# Mutations in a helical minibinder against a GNAT family acetyltransferase

The starting design was a 77-residue minibinder with three helices, modelled against a GNAT family acetyltransferase from Gammaproteobacteria. All structures and binding outcomes described here came from computational prediction, and none was measured.

Target sequence: MSIYELEHAVFRETKKTFNLNSFEENKLALVCLINQAHTDINIYSHTLNPLVFDTEAVIFACEQFCLKNHRTHINILVNETRPITRISHRLLGLSHRFSSSISFKKVAAASPPREDDFVCFDKSAYLQIPNYQHYVGLCNFSDADRTAQFLSYFKSAWEISSPDIELRSLPL

Starting binder sequence: DPFRAAFLKILPKAKDPDLALGLTLFFNIAARSYARQRSKSKSGGEKRRLDRDFKRDMKRMLARYKKVVARTNAALQ

This is the structural model for those sequences.
């Protein structure tokens, strides 16, 4: 996989699946996808792995996305909240600063379990980590069919989820 | 052009390499996207809108760069 090719991939045009073999490659792909998304980013993650999601590059990209216009939204659905609140994860902090643009919820016990993390960019592109405990991933900048499959699960899980009181409060 | 000059003035001050990566990717992707959209535009009205949005977005981005660089540099101390 060429880093140059990944950095130059075009949202809704590049129909290649990139294999991401490190935290750095997953972070690079995530930033490139966030920077090109238009309206919705949907994040499904077990623990919101801070080595990717709590990095200056990703936090900066998310902030720029929220400021792009008033129609942008980031939906974040997590399985475990304690790892996030314990470290004062900056995506959680960002959700409090951009409360109308970032929604943060916990997966309900009734939702079917999954081993992966995934992120959907509008209805067009995705990044997936098939096993969240081994952060090796794949992404595609233009695959509406596979993105729709991820979004089908996300929407169902989101509908029955509820805000967790711990996610609403900032540590003192 | 003035945005690239301003960006290149700020970028070396970002001591956190992860922040430097984020700033560089955002700038380069935004600039390429604007150039691509402008070259495909078929009306002067659309070109003027693209130019206005790019100018606004770059001004906003550069203002944030200064704050983010200062914050992350302080955190490294």
């Amino acid at each position: 996989m060429s880093i140059y090719e990944l950095e130059h991939a075009v949202f809704r045009e590049t129909k290649k699946t990139f294999n991401l073999n490190s935290f750095e490659e997953n972070k690079l792909a995530l930033v490139c996808l966030i920077n090109q998304a238009h309206t919705d980013i949907n994040i499904y993650s077990h623990t919101l792995n801070p080595l990717v999601f709590d990095t200056e590059a990703v936090i900066f990209a998310c902030e720029q996305f929220c400021l792009k216009n008033h129609r942008t939204h980031i939906n974040i659905l997590v399985n475990e909240t304690r790892p996030i609140t314990r470290i004062s994860h900056r995506l959680l902090g960002l959700s409090h600063r951009f409360s109308s643009s970032i929604s943060f919820k916990k997966v309900a016990a009734a939702s079917p379990p999954r081993e992966d993390d995934f992120v959907c960019f509008d209805k067009s592109a995705y990044l997936q980590i098939p096993n969240y405990q081994h952060y090796v991933g794949l992404c595609n900048f233009s695959d509406a069919d596979r993105t729709a499959q991820f979004l089908s699960y996300f929407k169902s899980a989101w509908e029955i989820s509820s805000p967790d009181i711990e996610l609403r409060s900032l540590p003192l | 052009d003035p945005f690239r000059a301003a960006f290149l003035k700020i970028l070396p001050k970002a001591k956190d390499p992860d922040l430097a990566l984020g700033l560089t990717l955002f700038f380069n992707i935004a600039a390429r996207s604007y150039a691509r959209q402008r070259s495909k535009s078929k009306s002067g009205g659309e070109k003027r809108r693209l130019d206005r949005d790019f100018k606004r977005d770059m001004k906003r981005m550069l203002a944030r760069y200064k704050k983010v660089v200062a914050r992350t540099n302080a955190a490294l101390q």

Helix 2 of the binder made most of the contacts. Its D18 sat near target K27, E56 and A57, and its L25, F26 and I29 covered a surface that included target L28, V31, C32 and F60. Further along, binder R32, R36 and K40 reached the target stretch from E7 to E13. Helix 3 lay against target E56, F60 and L67.

Each variant was built on, and compared with, the best design at that point, called the template. Mutated positions always belong to the binder.

## 1. Position 32

The first mutation was R to N at position 32, where arginine hydrogen-bonded to the backbone of target E7 and lay against H8. Predicted binding dropped, and the template was kept. N32 made no stable contact, probably because asparagine was too short to span the gap.

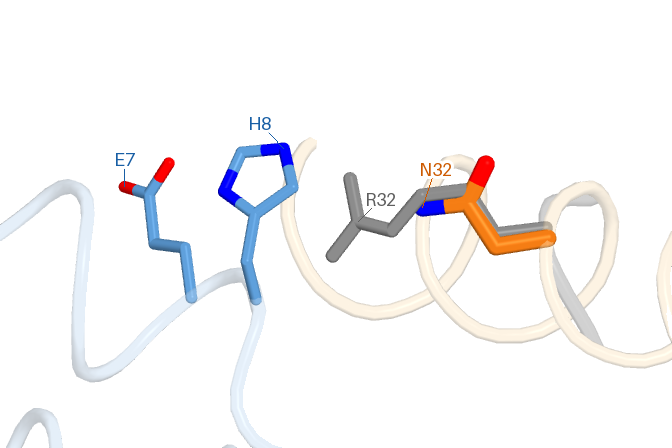
R to N at position 32 beside target E7 and H8, with the old side chain gray, the new one orange and target residues blue. These views use one predicted model apiece and draw its polar contacts as dashes; the text counts only contacts that most of the models share.

## 2. Position 71

R to P at position 71 replaced a helix 3 arginine that only grazed target E56. The mutation left predicted binding about where it was and was not adopted.

P71 made no lasting contact. Binder L25 gained target C32 and binder R64 shifted from target L67 to F60, while binder Y65 and T72 lost their contacts. Proline usually disrupts helices, but may have been tolerated this near the chain end.

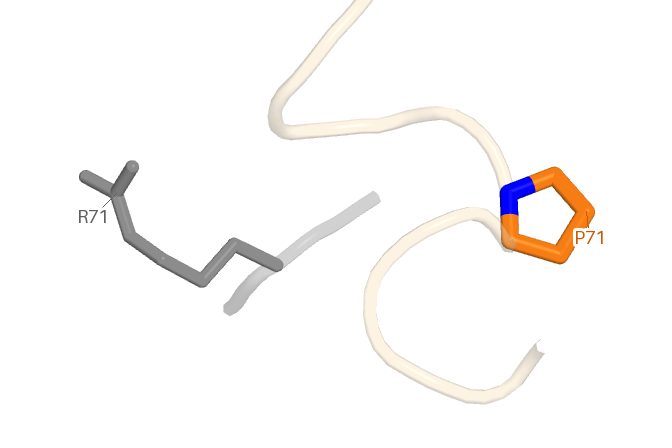
R to P at position 71, with the template overlaid on the variant's pose and no target residue near enough to draw.

## 3. Positions 22, 23 and 60

This variant combined G to L at position 22, L to I at 23 and R to M at 60. G22 skimmed target A57 and F60, L23 rested on F60, and R60 lay against target L67 and hydrogen-bonded to its backbone.

Predicted binding trailed the template's by far, with no reliable pose. Leucine may have crowded a space that suited glycine, although the other mutations could also have been responsible.

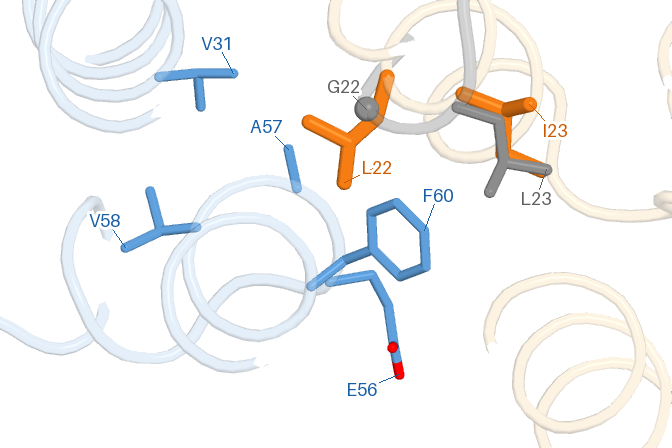
G to L at 22 and L to I at 23, overlaid on the template's pose near target V31, E56, A57 and F60.

## 4. Positions 26, 40 and 64

The mutations were F to V at position 26, K to Q at 40 and R to K at 64. F26 contacted target N35, F60 and Q64, K40 formed a salt bridge with target E13, and R64 leaned on target L67.

Binding fell sharply in the model, which could not place the binder with confidence. Losing the aromatic ring, the charge pair or arginine's broad tip could each have contributed.

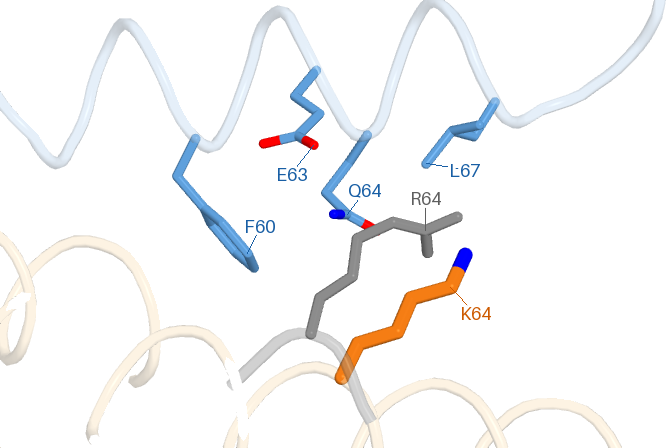
R to K at position 64, with target F60, E63, Q64 and L67.

## 5. Positions 19, 32 and 61

L to Y at position 19 was joined by R to N at 32 and M to H at 61. L19 touched target E56, R32 engaged target E7 and H8, and M61 brushed target F60 and Q64.

The set shifted predicted binding very unfavorably and left the pose uncertain. N32 alone had cost less, suggesting that the bulkier Y19, the more polar H61 or both added to the loss.

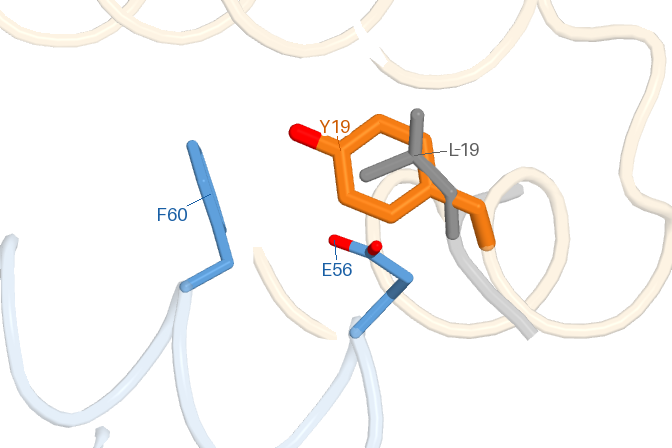
L to Y at position 19, overlaid on the template's pose beside target E56 and F60.

## 6. Positions 18, 23 and 72

This variant carried D to K at position 18, L to I at 23 and T to W at 72. D18 formed a salt bridge with target K27 and hydrogen bonds to the backbone of E56 and A57. L23 touched target F60, and T72 touched target E56.

Modelled binding fell well short of the template's, and no dependable pose emerged. Lysine would face a like charge and could not accept the backbone hydrogen bonds, a plausible cause that was not tested alone.

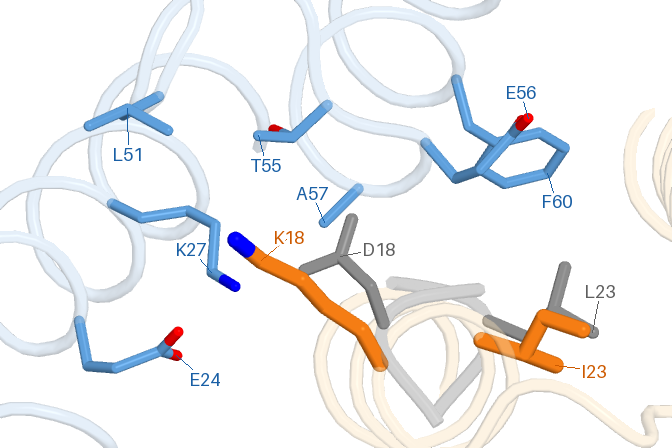
D to K at 18 and L to I at 23, overlaid on the template's pose near target K27, E56, A57 and F60.

## 7. Positions 25, 26 and 36

L to F at position 25 came with F to L at 26 and R to Q at 36. L25 nestled against target E7, L28 and V31, F26 against target N35, F60 and Q64, and R36 against target V10.

Predicted binding dropped steeply, without a credible pose. The swap at 25 and 26 preserved hydrophobicity, so shape may have mattered there, but the shorter Q36 was another candidate.

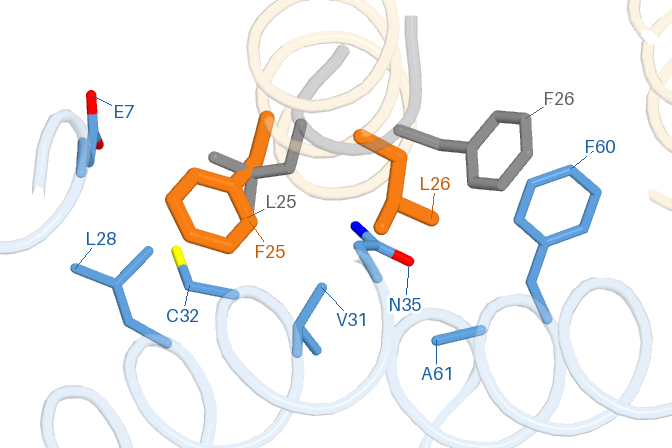
L to F at 25 and F to L at 26, overlaid on the template's pose near target L28, V31, N35 and F60.

## 8. Positions 19, 36 and 65

The mutations were L to K at position 19, R to Y at 36 and Y to H at 65. The original residues touched target E56, V10 and F60, respectively.

Together they moved computed binding far in the unfavorable direction, and the placement became unreliable. K19 might have paired with target E56, but K19 and H65 both added polarity near target F60. No individual cause could be assigned.

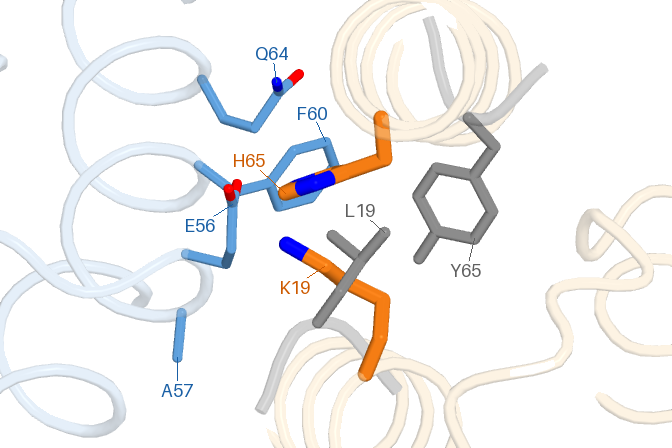
L to K at 19 and Y to H at 65, overlaid on the template's pose near target E56, A57, F60 and Q64.

## 9. Positions 14, 40 and 46

This variant combined A to V at position 14, K to R at 40 and E to D at 46. Only K40 had a steady target contact, its salt bridge with E13. Predicted binding surpassed that of the template, and this variant became the new template.

R40 kept the salt bridge, while V14 and D46 stayed off the interface. Binder T72 left target E56, and binder R71 approached the like-charged target R97. Arginine can grip a carboxylate with paired hydrogen bonds, which may have helped, but the gain belonged to the set as a whole.

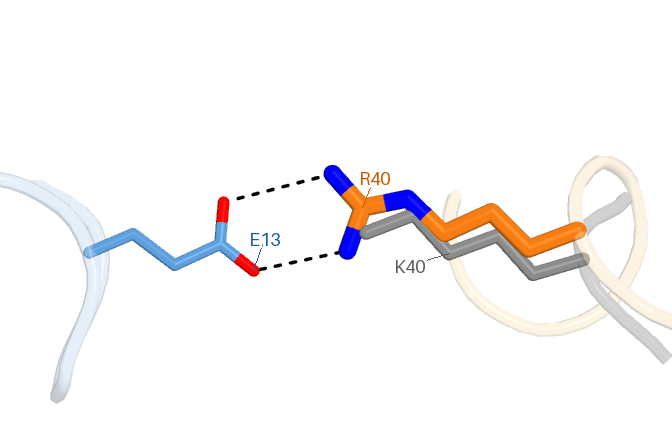
K to R at position 40, with target E13.

## 10. Position 4

R to L at position 4 altered a helix 1 residue with no steady target contact. Binding declined in the prediction, and the mutation was discarded.

L4 was also away from the target. Binder R60 gained a hydrogen bond to the backbone of target L67, and binder R64 a salt bridge with target E63. These contacts did not explain the decline.

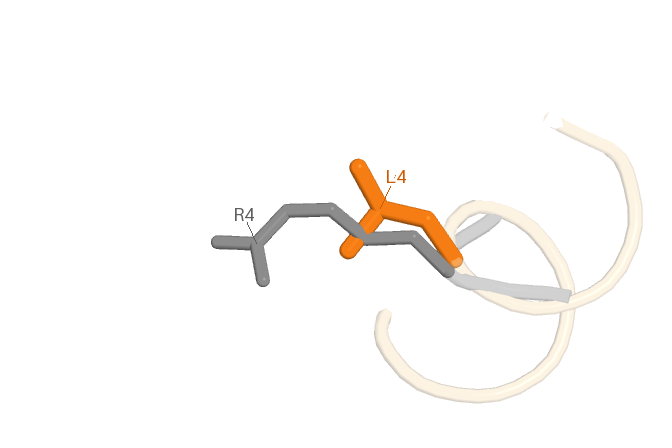
R to L at position 4, with no target residue near enough to draw.

## 11. Position 21

L to F at position 21 enlarged a residue that only lightly touched target K27. The mutation shifted predicted binding unfavorably and was not retained.

F21 pressed against target K27, L28 and A57. Binder R64 formed a salt bridge with target E63 but neared target R97, from which binder R71 withdrew, and binder V68 lost target F60. The ring may have won its local contacts by disturbing the fit of helix 3.

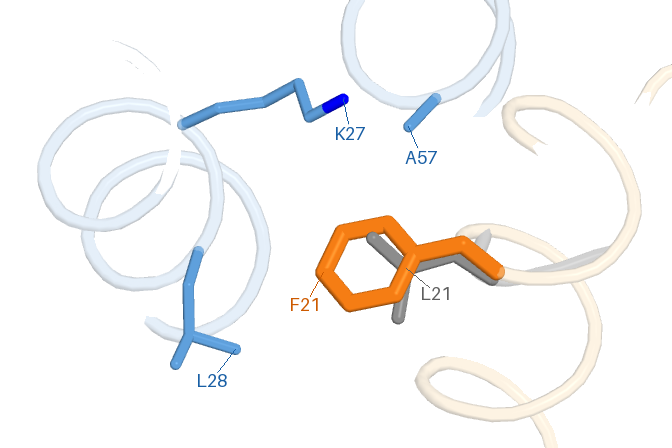
L to F at position 21, with target K27, L28 and A57.

## 12. Positions 18, 29 and 64

D to A at position 18 was combined with I to L at 29 and R to A at 64. D18 held target K27, E56 and A57, and I29 lay on target C32, N35 and Q36. In this template, R64 hydrogen-bonded to target Q64 as well as touching L67.

Expected binding lagged far behind the template's, with no trustworthy pose. The alanines removed polar anchors on both interface helices, which probably mattered, though L29 could not be excluded.

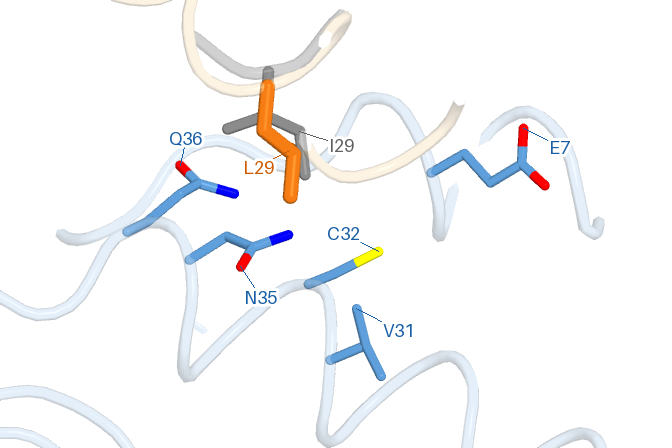
I to L at position 29, overlaid on the template's pose near target V31, C32, N35 and Q36.

## 13. Position 36

R to V at position 36 shortened the side chain resting on target V10. Modelled binding weakened, and the template stayed.

V36 had no stable contact. Binder L25 gained target C32, binder R64 lost target L67, and binder R71 moved away from target R97. Although valine is hydrophobic, it apparently lacked the reach that brought arginine to V10.

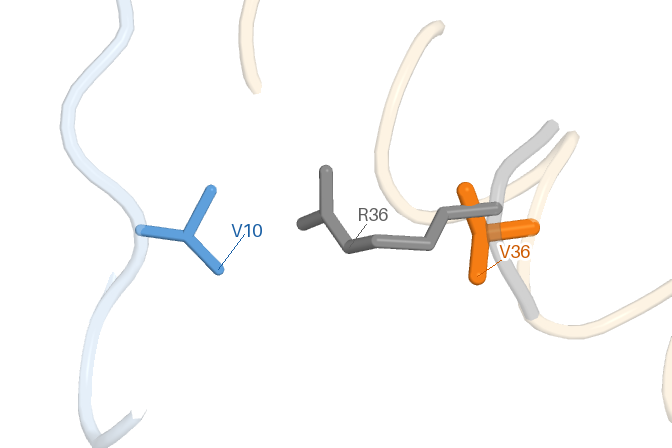
R to V at position 36, with target V10.

## 14. Positions 19, 23 and 36

This variant carried L to E at position 19, L to K at 23 and R to K at 36. The original residues contacted target E56, F60 and V10, respectively.

The combination lowered predicted binding greatly, and the pose was unresolved. E19 would put a negative charge beside target E56, and K23 a positive charge against the nonpolar F60 ring. Either could have been costly, but neither was isolated.

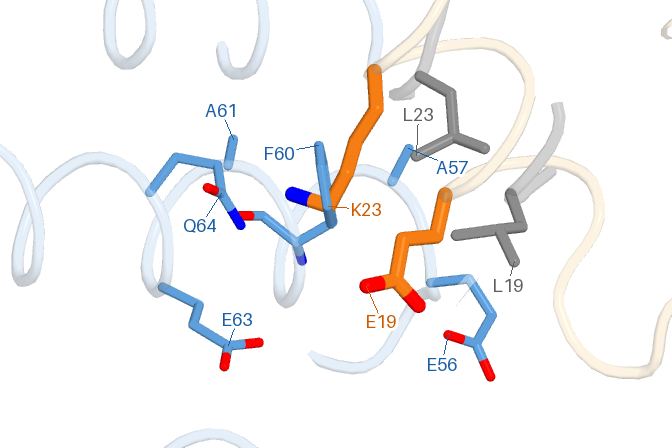
L to K at 23 and L to E at 19, overlaid on the template's pose near target E56, A57, F60 and E63.

## 15. Positions 19, 26 and 64

The mutations were L to M at position 19, F to L at 26 and R to I at 64. L19 touched target E56, F26 spanned target N35, F60 and Q64, and R64 engaged target Q64 and L67.

Computed binding was far poorer than the template's, and the binder had no well-defined placement. All the replacements were hydrophobic, but L26 lacked the flat ring and I64 could form no side-chain hydrogen bond, either of which might have explained the loss.

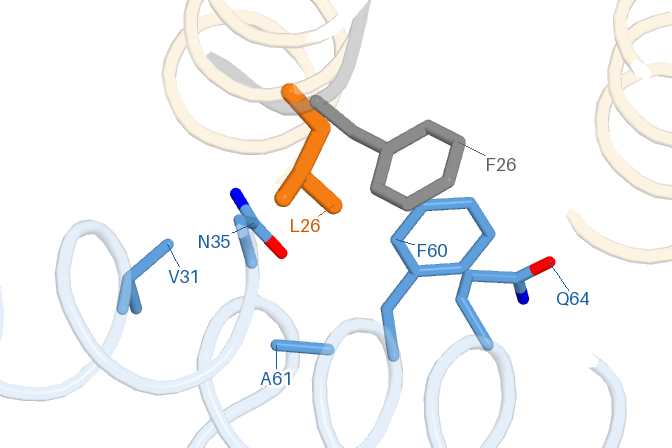
F to L at position 26, overlaid on the template's pose near target V31, N35, F60 and Q64.

## 16. Position 64

R to V at position 64 replaced the arginine that hydrogen-bonded to target Q64 and rested on L67. Predicted binding fell steeply, with no convincing pose.

This mutation was sufficient by itself for a large loss. Valine is short, nonpolar and a weaker helix former, so the position probably needed arginine's reach and polar tip. Variants containing lysine, alanine or isoleucine here had also fared badly, though alongside other mutations.

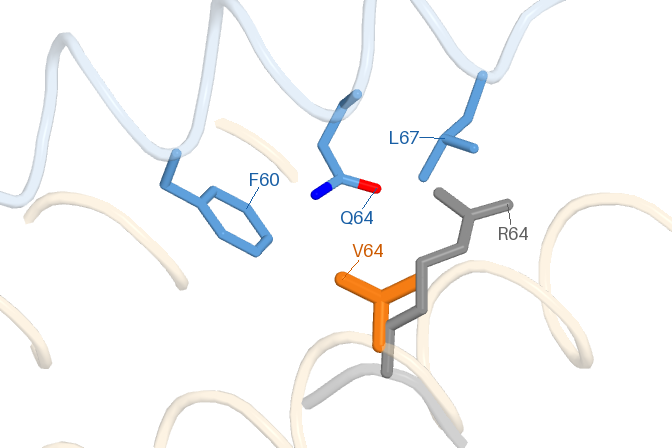
R to V at position 64, overlaid on the template's pose near target F60, Q64 and L67.

## 17. Position 61

M to N at position 61 changed a helix 3 residue that had no steady target contact in this template. The mutation shifted predicted binding favorably and was carried forward.

N61 made no steady contact either, so direct contacts did not explain the gain. The smaller side chain may have subtly altered how helix 3 settled.

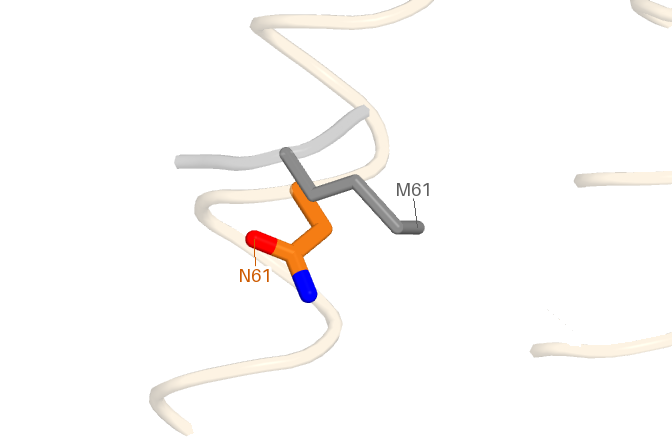
M to N at position 61, with no target residue near enough to draw.

## 18. Positions 25, 26 and 29

This variant combined L to N at position 25, F to L at 26 and I to P at 29. L25 contacted target E7, L28 and V31, F26 target N35, F60 and Q64, and I29 target C32, N35 and Q36.

Predicted binding trailed the template's by a wide margin, and no reliable pose was found. The set reduced the central hydrophobic surface and put proline in the middle of helix 2, probably harming both packing and backbone shape.

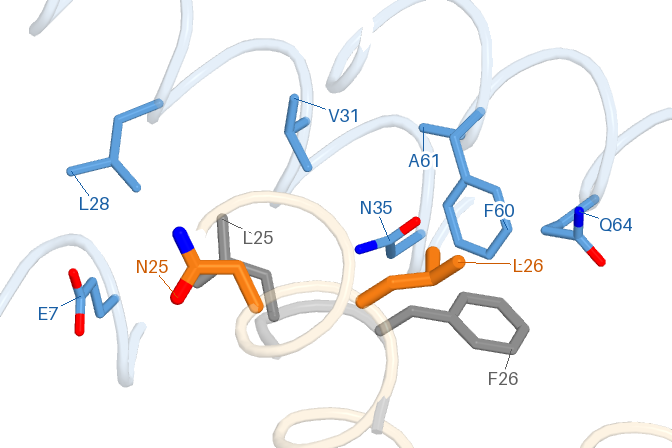
L to N at 25 and F to L at 26, overlaid on the template's pose near target L28, V31, N35 and F60.

## Final design and target preferences

The best design was variant 17, which carried A to V at position 14, K to R at 40, E to D at 46 and M to N at 61. Its predicted binding was far better than that of the starting design, and its interface was modelled with confidence.

Final binder sequence: DPFRAAFLKILPKVKDPDLALGLTLFFNIAARSYARQRSRSKSGGDKRRLDRDFKRDMKRNLARYKKVVARTNAALQ

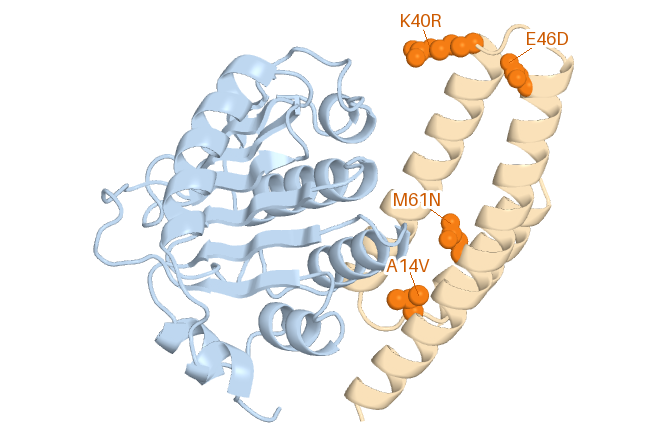
The final complex, with the target pale blue, the binder pale orange and side chains that differ from the start as orange spheres.

The predictions favored keeping a hydrophobic center on the binder. L25 and I29 covered the target helix around L28, V31 and C32, while L19, L23, F26, Y65 and V68 gathered around target F60. Binder D18 supplied an acidic anchor for target K27 and the backbone of E56 and A57. Evidence for these positions came from contacts and combined mutations, so their individual importance remained uncertain.

Single mutations gave clearer support for long arginine side chains at binder position 64, against target L67, at 32, against target E7 and H8, and at 36, against target V10. Both lysine and arginine at binder position 40 paired with target E13, and arginine was part of an improved set. Binder R71 ended in a salt bridge with target E63, although an earlier template had tolerated its replacement.

The predictions disfavored shortening the arginines at 32, 36 and 64, phenylalanine at 21 and leucine at 4. They also disfavored combinations that removed D18 or F26, put charge beside target F60, or introduced proline into helix 2. The favored designs preserved the central contacts and changed only residues at the edge of the interface or outside it.